Engineer: The target is a DUF559 domain-containing protein from Alphaproteobacteria: MSLPEVKLWRVLRQRPEGLKFRRQHPCGPYVADFYCHEARLVIEVDGEAHNRGNSPQRDEQRDDWFSAKGLTVLRIPAVAILNELDAAVMGIMTTAKGQIGED

The starting design is a 93-residue minibinder: NDFEKIKKILEKAFRYLVRDFKEYGDDVDEEIKEFKEMVDDMIESLEIDISDPENKKAYKKYKKEMIKAFKKIEKKLKKLKKKKKKKKKKKKQ

The two are predicted to dock like this:
């Protein structure tokens, strides 16, 4: 795991507000950086290596696959995790609670 | 081949699931169910991987072994929980 992923996992592994997160979780043909099953939420850390060579078409194909499976994808810039970890965690928790509350 | 590619991913994911299960003591049946769904989704999305009889046989064996490993860990955790409850009872008395 990269440095941003390690920093984020240190928070998510403590199951904030009782939500269980997985790391490096296979989702079909893809591997999610983090995943919350209860919220059907995939979390991807976007860094320079992740964005290198990627096309909008490949991102759209991945998003379509996730959407067809009922999964929401939240992409977080690596710099936001490194520089504003508390805000990144708040965004994750707000999104996750919103997904669960819709049921 | 295609199975070998996903085998490494599945083994890494399994190690993380086991570490979390050991740490939190989650329901083993729910962990097995989530693991099976994860593996089946990957196999479905990589449609070529299971058409080969050798890959299909190896995949079935892998799933069976991982389920067995989960259940073995559950038995150990149940024994540890019983020991901890007995210690707490004696400590309160």
């Amino acid at each position: 795991m990269s440095l941003p992923e390690v920093k984020l996992w240190r928070v998510l592994r403590q199951r904030p507000e009782g939500l269980k997160f997985r790391r490096q979780h296979p989702c079909g043909p893809y591997v999610a950086d983090f995943y919350c099953h209860e919220a059907r939420l995939v979390i991807e850390v976007d860094g320079e290596a992740h964005n290198r060579g990627n096309s909008p078409q490949r991102d759209e194909q991945r998003d379509d696959w996730f959407s067809a499976k009922g999964l929401t994808v939240l992409r977080i810039p690596a710099v936001a995790i490194l520089n504003e970890l508390d805000a990144a965690v708040m965004g994750i928790m707000t999104t996750a609670k919103g997904q669960i509350g819709e049921d | 081949n295609d199975f070998e590619k996903i085998k490494k991913i599945l083994e890494k994911a399994f190690r993380y699931l086991v570490r979390d299960f050991k740490e939190y003591g989650d329901d083993v049946d729910e962990e097995i169910k989530e693991f099976k769904e994860m593996v089946d989704d990957m196999i479905e999305s990589l449609e070529i991987d299971i058409s080969d009889p050798e890959n299909k046989k190896a995949y079935k064996k892998y799933k069976k072994e991982m389920i067995k490993a989960f259940k073995k860990i559950e038995k150990k955790l149940k024994k540890l929980k019983k020991k901890k409850k007995k210690k707490k009872k004696k400590k309160k008395q």

How does it sit?

Analyst: The structures and outcomes here, however plausible, are computed, not measured. Two binder helices lie across the target, with I9, A13, M38 and M42 gathered around target P26. Acidic binder residues meet basic target ones: E23 pairs with R13, D26 with R15 and K20, E31 with K20 and R22, E34 with R22, and D41 and E44 with K69.

Engineer: Is this binder improved by Y16R, E34Y and M42H?

Analyst: It appears not; predicted binding worsens. Originally, Y16 lies against target R23 and Q24. The variant has no reliable pose, but adding arginine there while removing an acid plausibly suits this basic surface poorly.

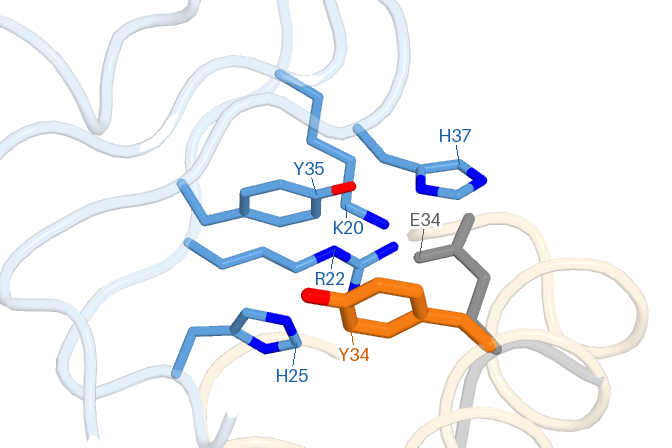
E34Y, with the old side chain gray, the new one orange, and target residues including R22 and H37 blue. Each close-up shows one of several predicted models, with close polar atoms joined by dashes; a bond that most other predictions lack is treated as absent in the text.

Engineer: With D2E, F3Y, E34L and M38A, is binding tightened or loosened?

Analyst: Seemingly neither, as modelled. L34 gives up the salt bridge but still touches target R22 and H37, while A38 keeps target P26 and loses H25. Binder positions 2 and 3 make no lasting contact.

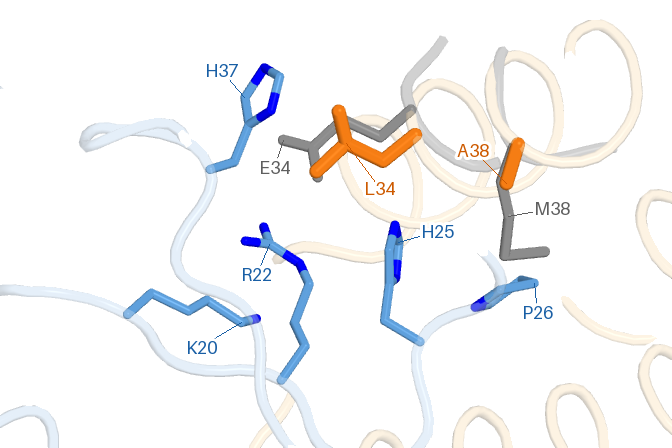
E34L and M38A beside target R22, H25, P26 and H37.

Engineer: Is the A13S, Y24L, M38A, S45L variant predicted to bind more strongly?

Analyst: No, far more weakly, with no dependable pose. Losing Y24's hydrogen bond to the backbone of target R13 may matter, though the trial isolates no mutation.

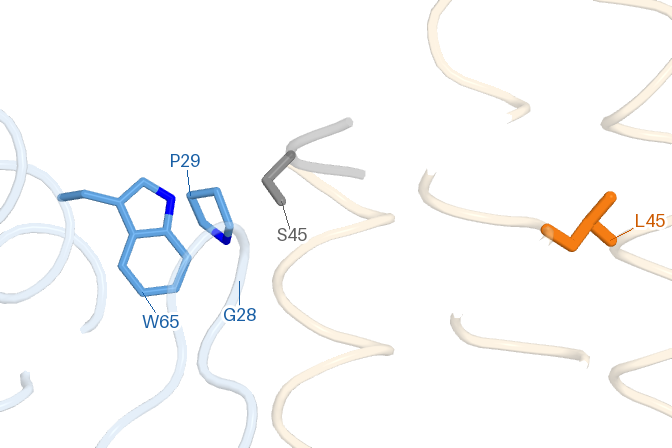
S45L, overlaid on the earlier pose, near target G28, P29 and W65.

Engineer: Does D26W help or hurt?

Analyst: It hurts predicted binding and leaves the placement uncertain. Aspartate bridges to target R15 and K20, and bulky, neutral tryptophan presumably cannot replace that attraction.

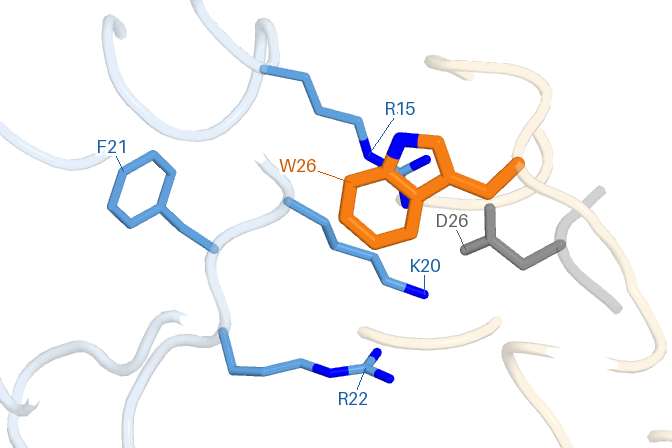
D26W, overlaid on the earlier pose, near target R15 and K20.

Engineer: Do E23D, D26A, E34Q and E37S weaken or strengthen the grip?

Analyst: They weaken it in the prediction, and the pose shifts. D23 finds target R23, but the salt bridges from binder positions 26 and 34 vanish, probably outweighing that gain. Position 37 has little contact to lose.

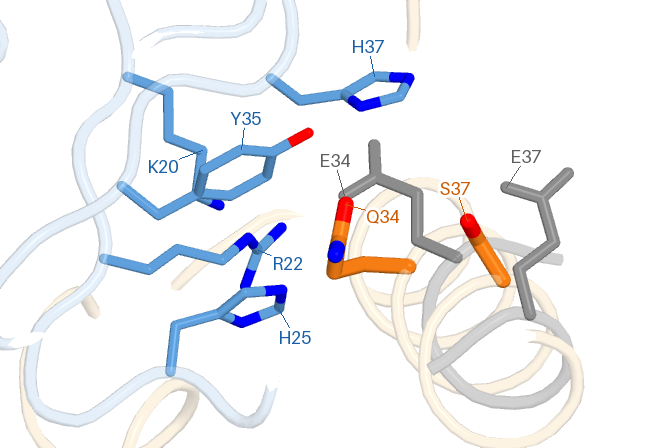
E34Q and E37S beside target R22 and H37.

Engineer: Is the binder improved by E34S, M38P and S45I?

Analyst: It appears not; computed binding worsens and no clear pose emerges. Serine removes the charge facing target R22, and proline may distort the second helix where it meets target P26.

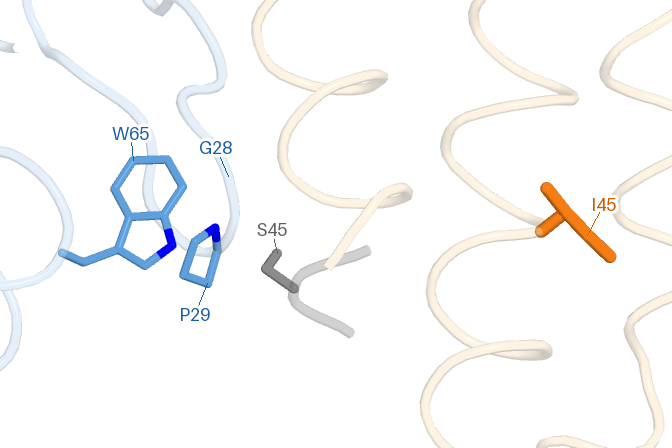
S45I, overlaid on the earlier pose, near target G28 and P29.

Engineer: With E44V, is binding tightened or loosened?

Analyst: Neither, by the prediction. The salt bridge to target K69 goes, but seems dispensable, perhaps because binder D41 also pairs with that lysine.

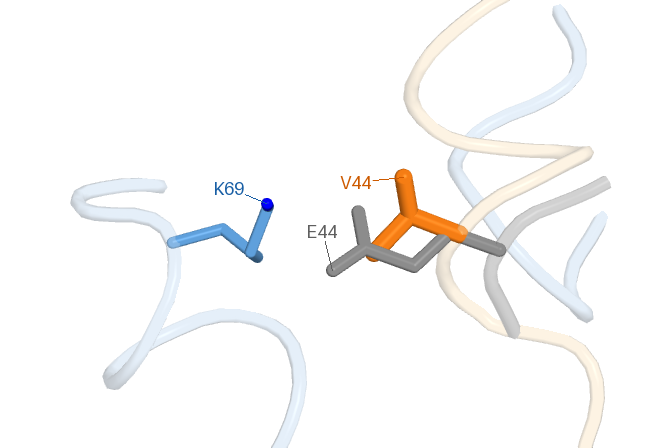
E44V beside target K69.

Engineer: Is the E23I, Y24I, M42R variant predicted to bind more strongly?

Analyst: No, much more weakly. It removes both polar side chains holding target R13 and puts a charge where methionine covers target P26. Either could be costly, but there is no trustworthy pose to tell.

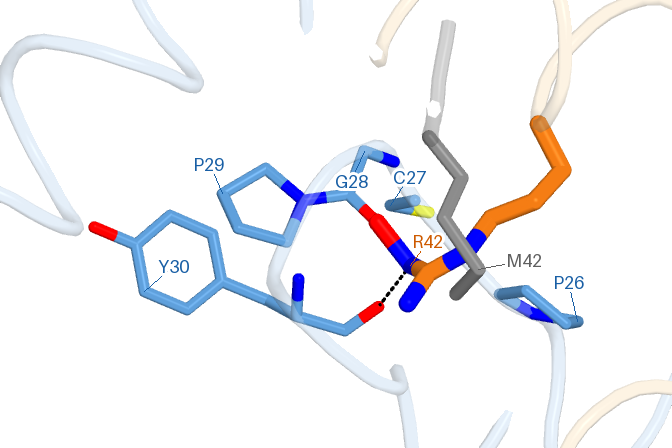
M42R near target P26, G28 and P29.

Engineer: Do E31D, E34V and M38A help or hurt?

Analyst: They help predicted binding, and this becomes the working design. D31 keeps the bridges to target K20 and R22, V34 rests on target R22 and H37 without a bridge, and A38 retains target P26. Shorter side chains may let the helices settle differently, since binder D20 now reaches target R23, and binder Y24 reaches target W9. No single mutation can take the credit.

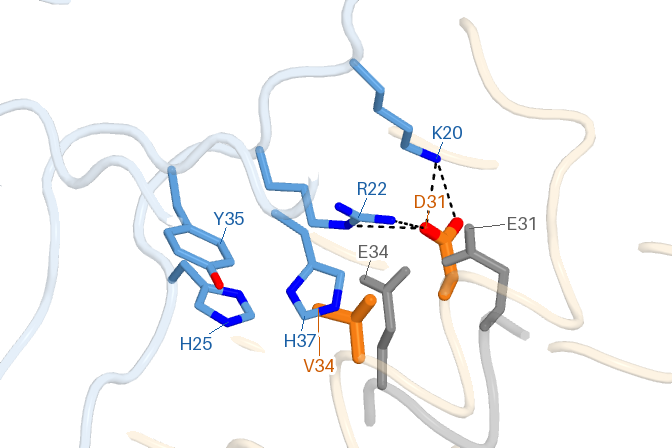
E34V and E31D beside target K20, R22 and H37.

Engineer: Does I6L weaken or strengthen the grip?

Analyst: It strengthens the modelled grip and is carried forward. Isoleucine has no stable contact, whereas leucine reaches target P29, probably because branching farther from the backbone fits that nonpolar ring better.

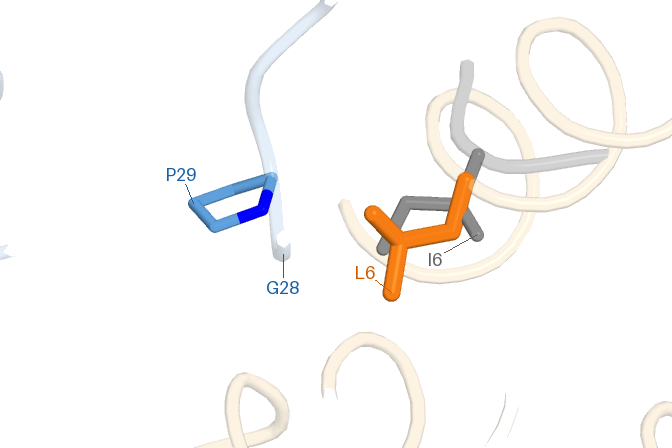
I6L beside target G28 and P29.

Engineer: Is the working design improved by A13V, R19I and A38R?

Analyst: It appears not; predicted binding worsens sharply. V13 adds target V31, and I19 removes a like charge near target R23. R38 touches more of the target but approaches its R40, while binder M42 loses target P26. Crowding and repulsion are plausible causes.

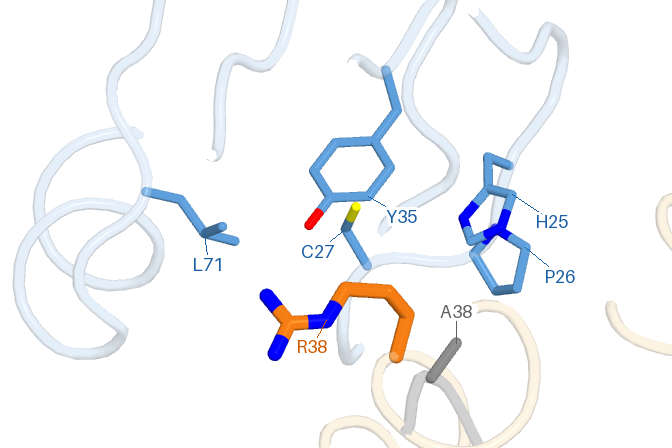
A38R among target H25, P26, C27, Y35 and L71.

Engineer: With Y24E, M42S and S45F, is binding tightened or loosened?

Analyst: Loosened, by the look of the prediction. E24 bridges to target R13 but loses W9, and S42 gives up target P26. F45 reaches target W65, apparently too little to repay the lost packing.

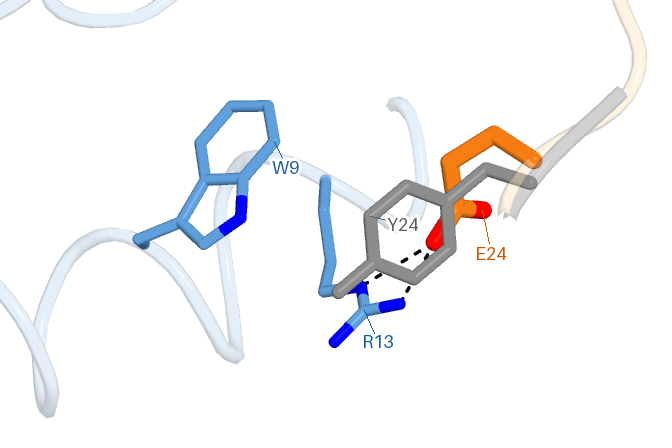
Y24E beside target W9 and R13.

Engineer: Is the D20Y, Y24W, D26N, F35I variant predicted to bind more strongly?

Analyst: No, more weakly. Both new aromatics find contacts and I35 keeps target P26, but the bridges from D20 to target R23 and from D26 to target R15 disappear. Binder L6, I9 and A13 also lose contacts, suggesting that the bulk unseats the first helix.

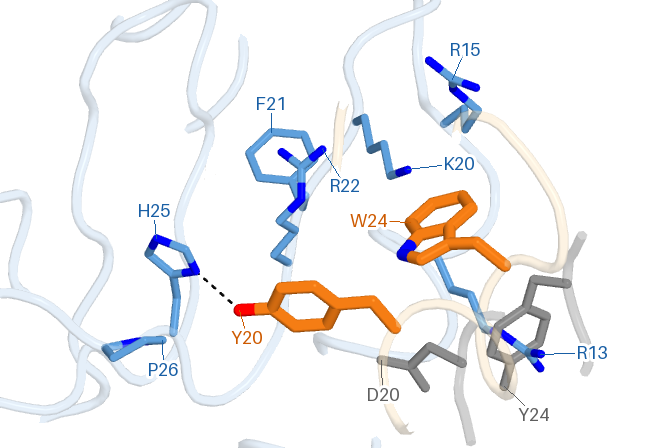
Y24W and D20Y near target R15, K20, R22 and H25.

Engineer: Do Y24E, D26M and D31R help or hurt?

Analyst: They hurt badly, as computed. E24 loses tyrosine's packing against target W9 and R13, and M26 only grazes target R15. R31 replaces two salt bridges with a positive charge beside target R22, which likely repels it.

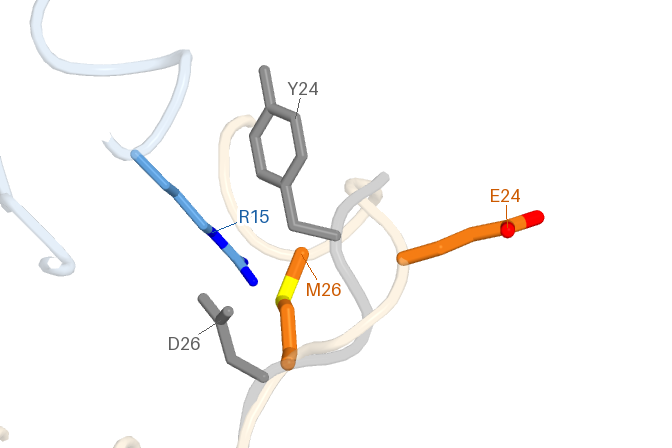
Y24E and D26M near target R15, with the old binder overlaid on the new pose.

Engineer: Do Y24I, S45L and K92N weaken or strengthen the grip?

Analyst: They greatly weaken the predicted grip, leaving no convincing pose. Binder K92 has no steady contact to lose. Y24I is a suspect, since isoleucine lacks the ring and hydroxyl that suit target W9 and R13.

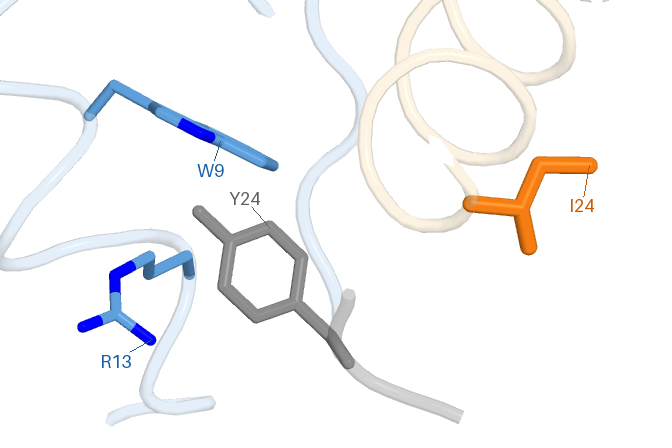
Y24I, overlaid on the earlier pose, near target W9 and R13.

Engineer: Is the working design improved by F3Y, A13S, E37L and S45L?

Analyst: It appears so in the prediction, and all four are kept. S13 stays against target P26 and adds a hydrogen bond to the backbone of target Q24. L45 covers target G28 and P29 as serine does, but with more nonpolar surface. Y3 and L37 make little or no contact, and binder M42 loses its packing. A13S and S45L also occur in much weaker variants lacking Y24, which hints that losing the tyrosine is the problem there.

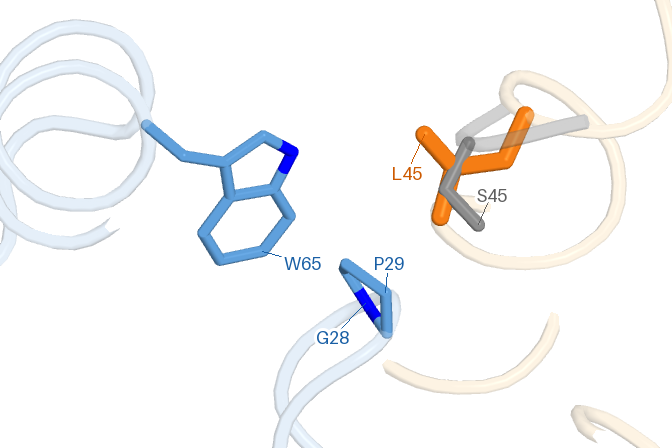
S45L beside target G28, P29 and W65.

Engineer: Which design is best overall?

Analyst: This one, carrying F3Y, I6L, A13S, E31D, E34V, E37L, M38A and S45L. It has a confidently modelled interface and is predicted to bind far better than the start: NDYEKLKKILEKSFRYLVRDFKEYGDDVDEDIKVFKLAVDDMIELLEIDISDPENKKAYKKYKKEMIKAFKKIEKKLKKLKKKKKKKKKKKKQ

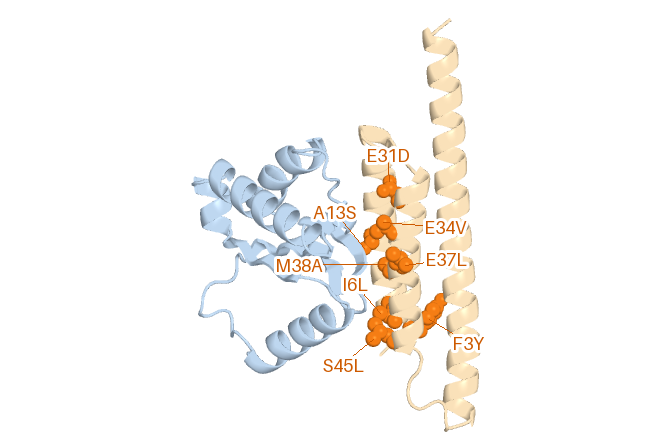
The final complex, with the target pale blue, the binder pale orange and the changed side chains as orange spheres.

Engineer: What does this target want from a binder?

Analyst: The predictions favor snug, mostly nonpolar packing around target P26 and P29: binder I9, F35 and L45, with small residues at 13 and 38. Leucine is preferred to isoleucine at 6, although its contact is not evident in the final interface. Around that patch they favor acids, with binder D20 facing target R23, D26 facing R15, D31 facing K20 and R22, and D41 facing K69. Binder positions 34 and 44 can do without their charge.

They also favor keeping binder Y24 against target R13. Every variant replacing Y24 or M42 fares worse, though always alongside other mutations. The changes to avoid are removing the acid at 26 and, on the evidence of combined mutations, putting proline in the second helix or arginine at binder positions 16, 31, 38 or 42.